Side-chain substitutions in a minibinder against a MOSC domain protein

The starting design is a 91-residue minibinder, modelled with several strands and their connecting loops laid against a MOSC domain-containing protein from unclassified Acidobacteriota.

Target sequence: MNGTVRALFVKLEKGAKSVARHSVQAGLQGFDGDHHTGNSRRRQILLISGSVLDELHLQPGNVYENVVVDGLDVMSLHEGQQLRLGSALVAITTPCEPCIQMERLRIGLQEALRDRRGMFVTVLEPGIVRVGDSVCKESAVENLLKR

Starting binder sequence: MEIYEIRPVEVNGKPALFIKTNKRNVLEIGDYSLELEKDGTVKIYENDDMVIVGTGVYDFEKREIYLVSPEDIDEEEALELLDMFSKVLNQ

Predicted structure:
Amino acid sequence: MNGTVRALFVKLEKGAKSVARHSVQAGLQGFDGDHHTGNSRRRQILLISGSVLDELHLQPGNVYENVVVDGLDVMSLHEGQQLRLGSALVAITTPCEPCIQMERLRIGLQEALRDRRGMFVTVLEPGIVRVGDSVCKESAVENLLKR
Amino acid sequence: MEIYEIRPVEVNGKPALFIKTNKRNVLEIGDYSLELEKDGTVKIYENDDMVIVGTGVYDFEKREIYLVSPEDIDEEEALELLDMFSKVLNQ
């Protein structure tokens, strides 16, 4: 099953709130304009399933995600799973673990987000991601063989 | 989660907050929070985005924390944070 981009966010500077974008360039070091761009090899872009936000009555951007995905359970994806995110190619790296600071947003939120706060990806091929774009699983083996 | 203790501390001249819970011990210092799990896993979180940036392991016998991966944090900074956490844990 393929997903769809519901919302996109970047954080332009440390301490600022996330800003919604209709489109964003994904480079080899993460989303353009995001303050983490170039800081991480494994934690470039955070994806969360929109159903998690809906179930917990959270608004997009509340847990500092970059991409809200509908129609795909991102927590079901394993490390190395490749995704076509708009025209960009990304690979799942590691789950995003909720920390104690979640309690400052809402008491009990750290435990409510346990194993549900989303998955990080790394960018393999640059591209543009837009609200409404597809999020499609791709085979790492097939992509490796492609010329 | 059940909080047992919230204690302001100073470590290496820096103000910090030590939080002890039924699930983990936490040191909140500057831009970071360090969490020690029951199994000895130590996680370094960056507070602004609330994301993990490094990991360590607490040796319960030696009462020291070793760096496992600096990941998204400078290695020297990670080592300093882990050392400060170890000092507070051993008080």

Every structure here, and every verdict on whether a change strengthens, weakens or maintains binding, comes from computation rather than measurement.

At the centre, the binder's V26, Y45 and M50 rest on the target stretch running from E97 to M102. Charged pairs surround them: binder D48 and D49 meet target K11, binder E71 and D72 meet target R43, and binder K23 and R24 meet target E111. Each candidate is made from the best design so far, called the parent, and compared with it.

1. Is D48→M a neutral change as far as binding goes? No, it is predicted to be detrimental. In the parent, this loop aspartate forms a salt bridge with target K11, leans on target K14 and hydrogen-bonds to the backbone of target G15. Methionine lacks the carboxylate for that polar work, which may explain the loss, though the candidate cannot be placed reliably on the target. The parent stays.

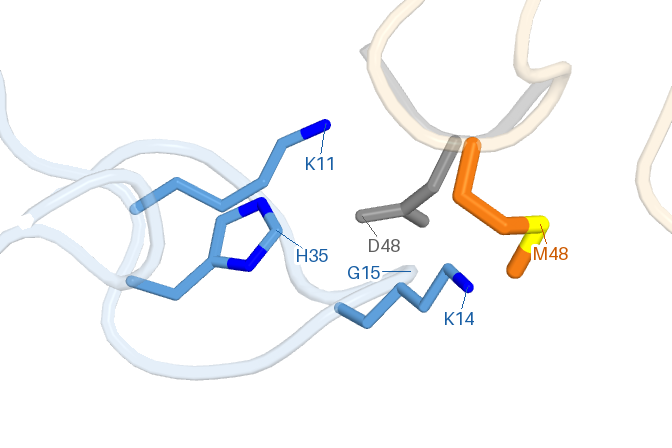
D48→M beside target K11, K14, G15 and H35, with the old side chain in gray, the new one in orange and target residues in blue. The close-ups each come from a single predicted structure, whose polar contacts are dashed; the discussion ignores those that don't recur across predictions.

2. Is binding gained or reduced with K43→N? Neither; predicted binding is about the same. The lysine, on binder strand 5, pairs with target E97, whereas asparagine makes no lasting contact. Binder N47 picks up a hydrogen bond to target Q101, so the salt bridge may be either compensated for or worth little. The substitution is not kept.

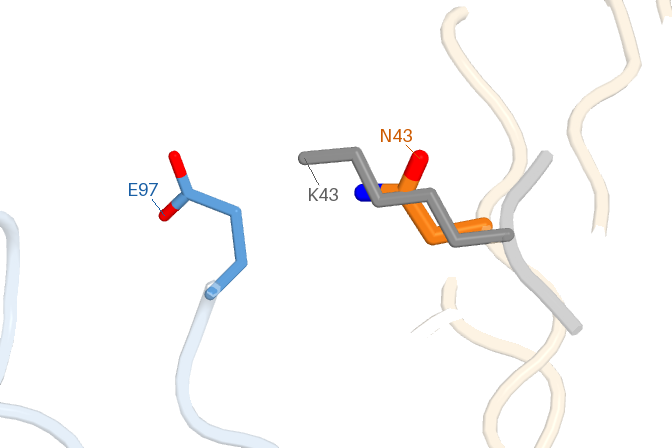
K43→N beside target E97.

3. What is the expected affinity change for M50→W? A decrease. The methionine, on strand 6, nestles among target Y64, C99, Q101, M102 and L105. Tryptophan's rigid double ring is probably too bulky for that space, although there is no trustworthy model of the complex to show it. Methionine stays.

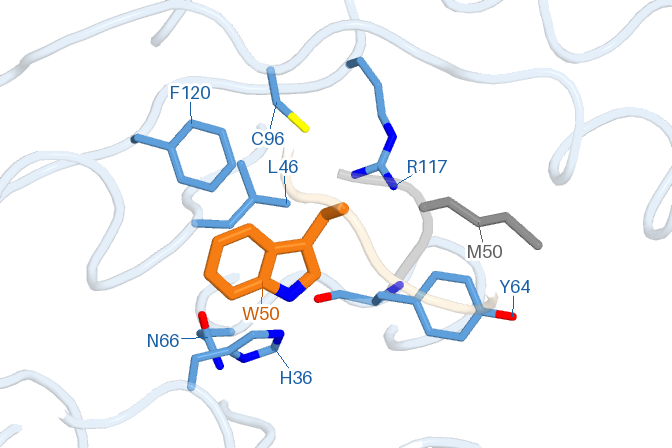
M50→W with target residues including Y64, C96, R117 and F120.

4. How does Y45→F affect the binder's recognition of the target? Predicted recognition improves greatly. Both rings, on strand 5, lie against target E97, P98 and C99. Elsewhere, binder N47 gains a hydrogen bond to target Q101 and binder M1 leaves target I100. These shifts hardly explain so large a gain, but tyrosine's hydroxyl may be costly to bury without a partner. This candidate becomes the parent.

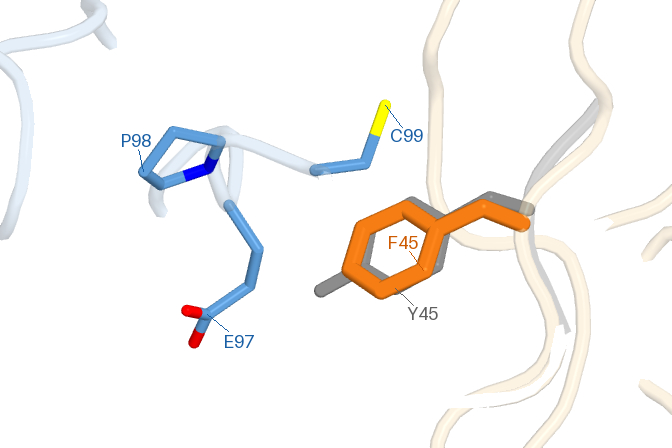
Y45→F beside target E97, P98 and C99.

5. Does E35→D leave binding as it is? No, it is predicted to be very detrimental. From strand 4, the glutamate hydrogen-bonds to target Q110 and the backbone of target I100. Aspartate has the same charge but is one carbon shorter and holds only Q110, which suggests that reaching the backbone matters. Binder D72 also loses its packing against target S40. Glutamate stays.

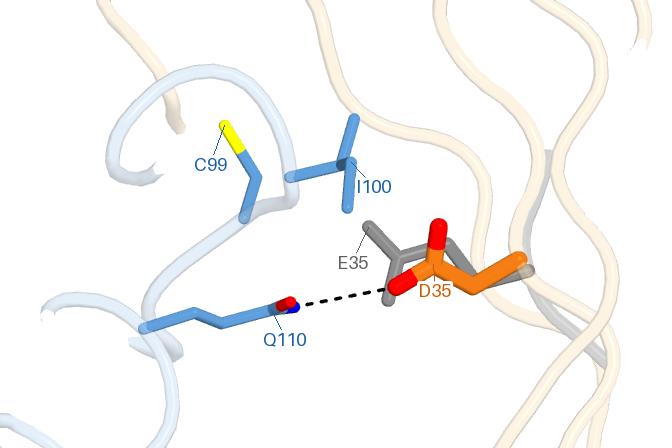
E35→D beside target C99, I100 and Q110.

6. Does binding rise or fall with K23→Y? Neither, to judge by the prediction. Lysine and tyrosine both rest against target E111 from this binder loop, so a positive charge seems unnecessary here. The parent is unchanged.

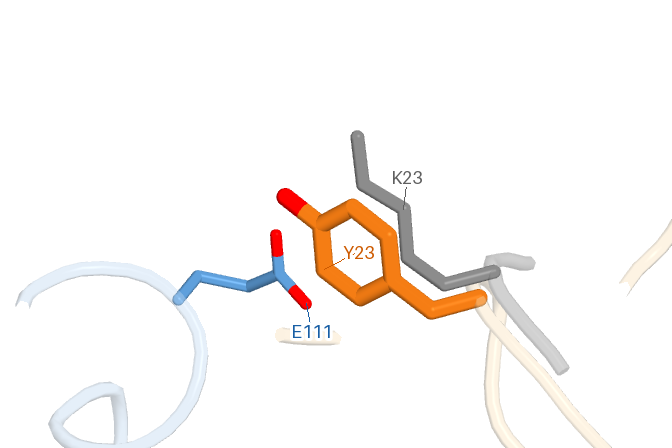
K23→Y beside target E111.

7. What change in affinity is expected from E46→D? None to speak of. Either acid at this strand 5 position touches target T37 and hydrogen-bonds to it. Unlike at binder position 35, the shorter side chain still reaches its partner, which probably explains the tolerance. The parent keeps E46.

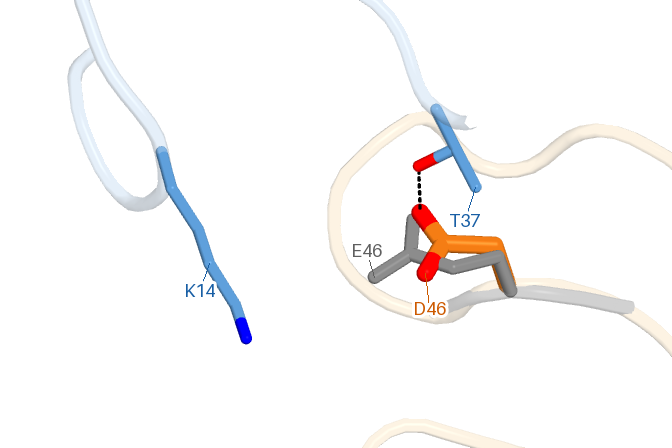
E46→D beside target K14 and T37.

8. What do R24→H, S33→Y and F45→G together do to recognition? It is predicted to suffer. On strand 3, histidine touches target I100 but gives up arginine's bonds to target Q110 and E111. On strand 4, tyrosine keeps serine's hydrogen bond to target Q101, adds another to target R104 and lies against I100 and Q101. Glycine removes the ring that covers target E97 to C99 and only grazes C99. The losses plausibly outweigh the additions, but no single substitution can be blamed, and none is kept.

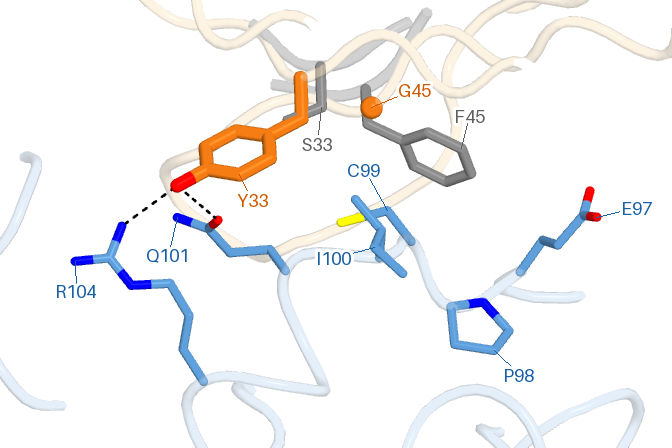
S33→Y and F45→G with target E97 through Q101 and R104.

9. Is the combination of F45→E, E46→H and D72→Q neutral for binding? No, it is predicted to be highly detrimental. In the parent, F45 covers target E97 to C99, E46 bonds to target T37, and the loop residue D72 holds target S40 and R43. The candidate has no dependable placement, so its contacts are unknown. Putting an acid near target E97 and removing one near target R43 could both hurt. The parent stays.

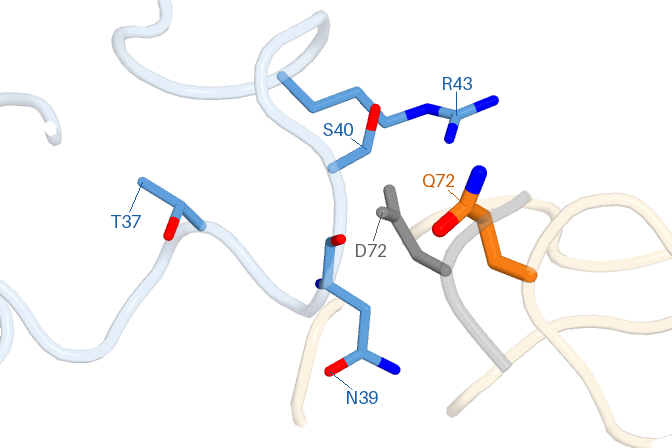
D72→Q beside target T37, N39, S40 and R43.

10. Is binding gained or reduced with D48→G, M50→Q and D72→E? Sharply reduced, in the prediction. Glycine keeps the backbone hydrogen bond to target K11 but loses the salt bridge and the contacts with target K14 and G15. Glutamine retains methionine's partners except target M102, and glutamate still holds target S40 and R43. New contacts elsewhere, including a salt bridge from binder E46 to target K14, do not rescue it. Given candidate 1, losing D48 is a likely contributor, though it is not isolated here. All three are dropped.

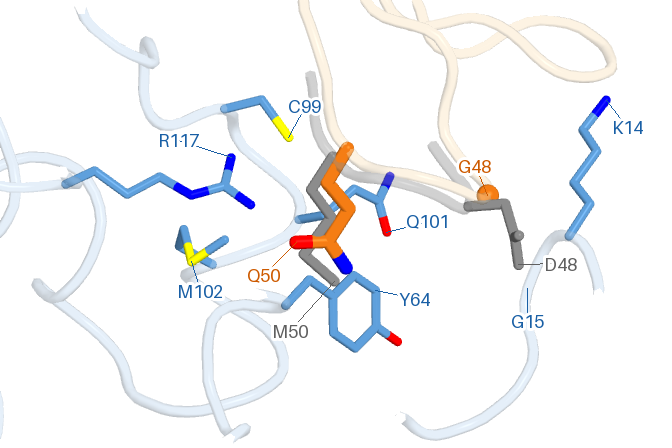
M50→Q and D48→G with target residues including K14, G15, Y64 and M102.

11. What is the expected affinity change for I52→K? An increase. Isoleucine, on strand 6, offers only a backbone hydrogen bond to target R43. Lysine instead lies against target E97 and forms a salt bridge with it, despite coming close to the positive R43. Binder M1 also regains target I100, while binder D72 packs less against target S40. A polar side chain may simply suit this charged patch better. This candidate becomes the parent.

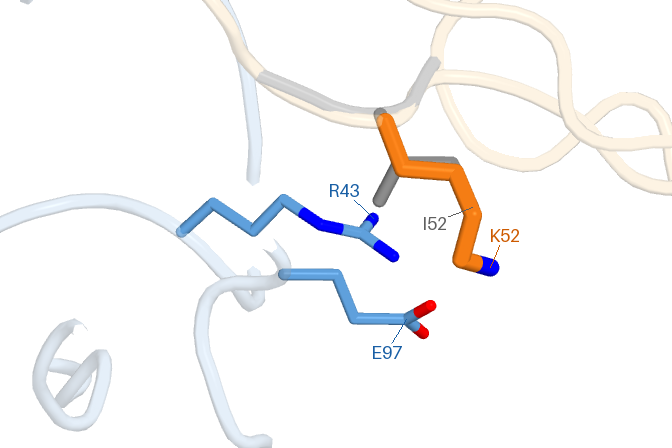
I52→K beside target R43 and E97.

12. How well does the binder recognise the target with K14→R, K23→L and E28→V? Predicted recognition improves. Binder position 14, on strand 2, has no persistent target contact either way, and leucine rests on target E111 as lysine does. Valine, on strand 3, gives up glutamate's hydrogen bond to target Q101 and salt bridge to target R104, merely brushing I100 and Q101. Binder R24 also loses its hydrogen bond to target Q110. The contacts do not explain the gain, and the three substitutions pass together into the new parent.

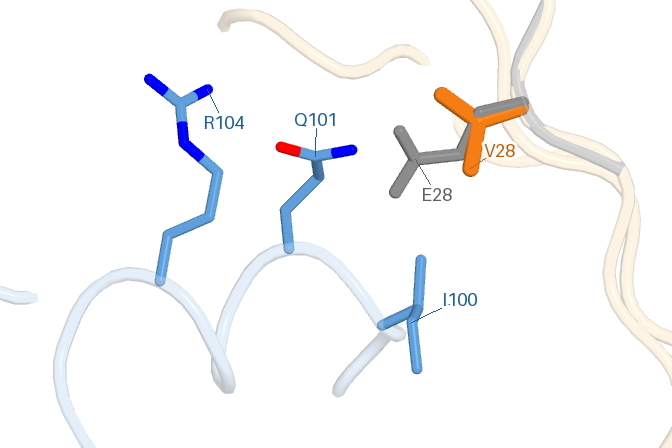
E28→V beside target I100, Q101 and R104.

13. Are M1→F, R24→Y and D49→T neutral when made together? No, the predicted loss is large. Phenylalanine, at the start of the binder chain, touches target E103 as methionine does. Tyrosine trades the salt bridge with target E111 for packing on target Q110. In the loop, threonine rests on target H36 but gives up aspartate's bonds to target K11 and H35, and binder D48 loses its backbone hydrogen bond to K11. Disturbing two charged sites at once may be the cause. None is carried forward.

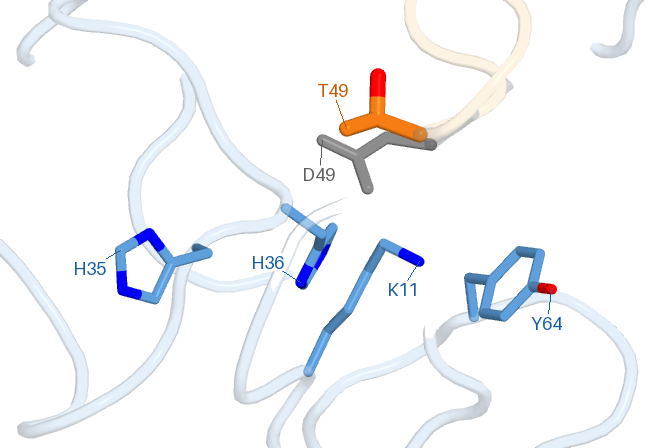
D49→T beside target K11, H35, H36 and Y64.

14. Does R24→K strengthen or weaken binding? It weakens predicted binding. Lysine keeps the charge, yet hydrogen-bonds to target Q110 instead of pairing with target E111, and binder L23 loses E111 too. Farther off, binder E46 and D49 engage target T37 as D49 leaves target H35. Arginine's longer reach and forked tip may be what the salt bridge requires. Arginine stays.

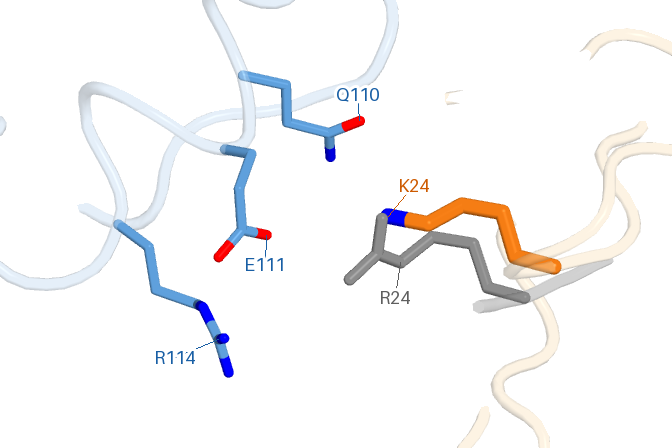
R24→K beside target Q110, E111 and R114.

15. What should we expect of affinity with M50→A? Little predicted change. Alanine loses target C99 and M102 but still touches target Y64 and Q101 and keeps the backbone hydrogen bond to target R117. Binder D49 lets go of target H35. Set beside the tryptophan result, this suggests that underfilling the site is safer than overfilling it. The parent keeps methionine.

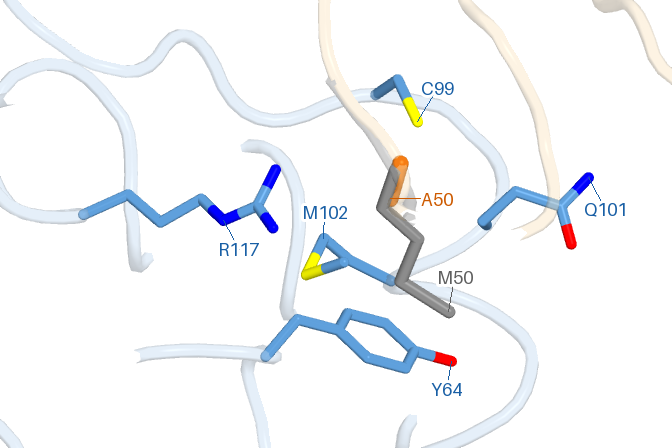
M50→A beside target Y64, C99, Q101, M102 and R117.

16. What is the effect of K52→Q on recognition? It looks essentially the same in the model. Glutamine gives up the salt bridge to target E97, but it also removes the like charge near target R43 and restores the backbone hydrogen bond there. The salt bridge thus seems dispensable, and lysine's advantage over isoleucine may owe more to polarity. Lysine stays.

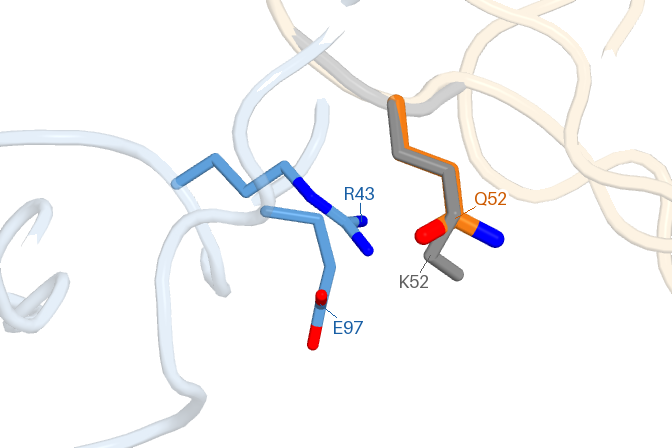
K52→Q beside target R43 and E97.

17. Is R24→M a neutral change for binding? No, it is predicted to be detrimental. Methionine only skims target Q110 and R114, the salt bridge to target E111 disappears, and binder D49 loses its hydrogen bond to target H35. Pairing with E111 appears to be worth more than relieving any repulsion from R114. The substitution is not kept.

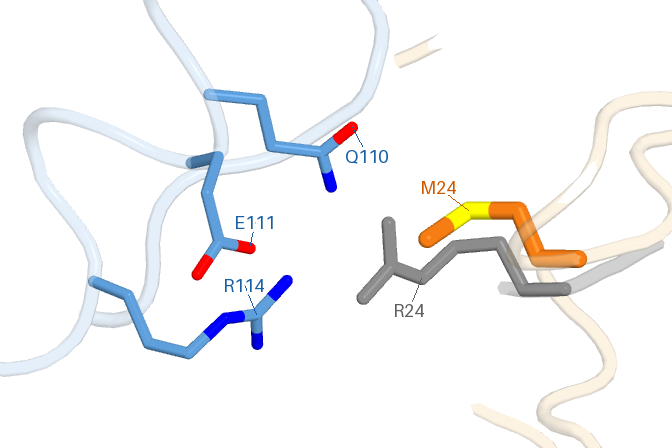
R24→M beside target Q110, E111 and R114.

The best design overall is candidate 12, which carries K14→R, K23→L, E28→V, Y45→F and I52→K. It is predicted to bind far better than the start, and its interface is modelled with confidence.

Final binder sequence: MEIYEIRPVEVNGRPALFIKTNLRNVLVIGDYSLELEKDGTVKIFENDDMVKVGTGVYDFEKREIYLVSPEDIDEEEALELLDMFSKVLNQ

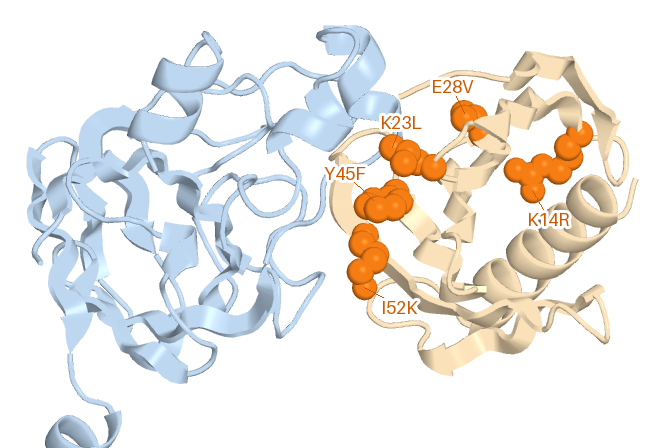
The final complex, with the target in pale blue, the binder in pale orange and the side chains that differ from the start as orange spheres.

So what does this target want from a binder? The predictions favor phenylalanine at binder position 45, lying over target E97, P98 and C99. Around it they favor charged side chains of the appropriate reach: glutamate at 35 for the backbone of target I100, aspartate at 48 for target K11 and G15, and arginine at 24 for target E111. Aspartate at 49 also looks worth keeping, though it is changed only in combination. Position 52 suits a polar residue such as lysine or glutamine.

Binder positions 23, 43 and 46 tolerate the single substitutions tried, and position 50 accepts alanine. The predictions argue against great bulk at 50, a hydroxyl on the ring at 45 and probably the loss of that ring. They also argue against removing the acid at 48, shortening the one at 35, or replacing the arginine at 24, even with a residue of the same charge.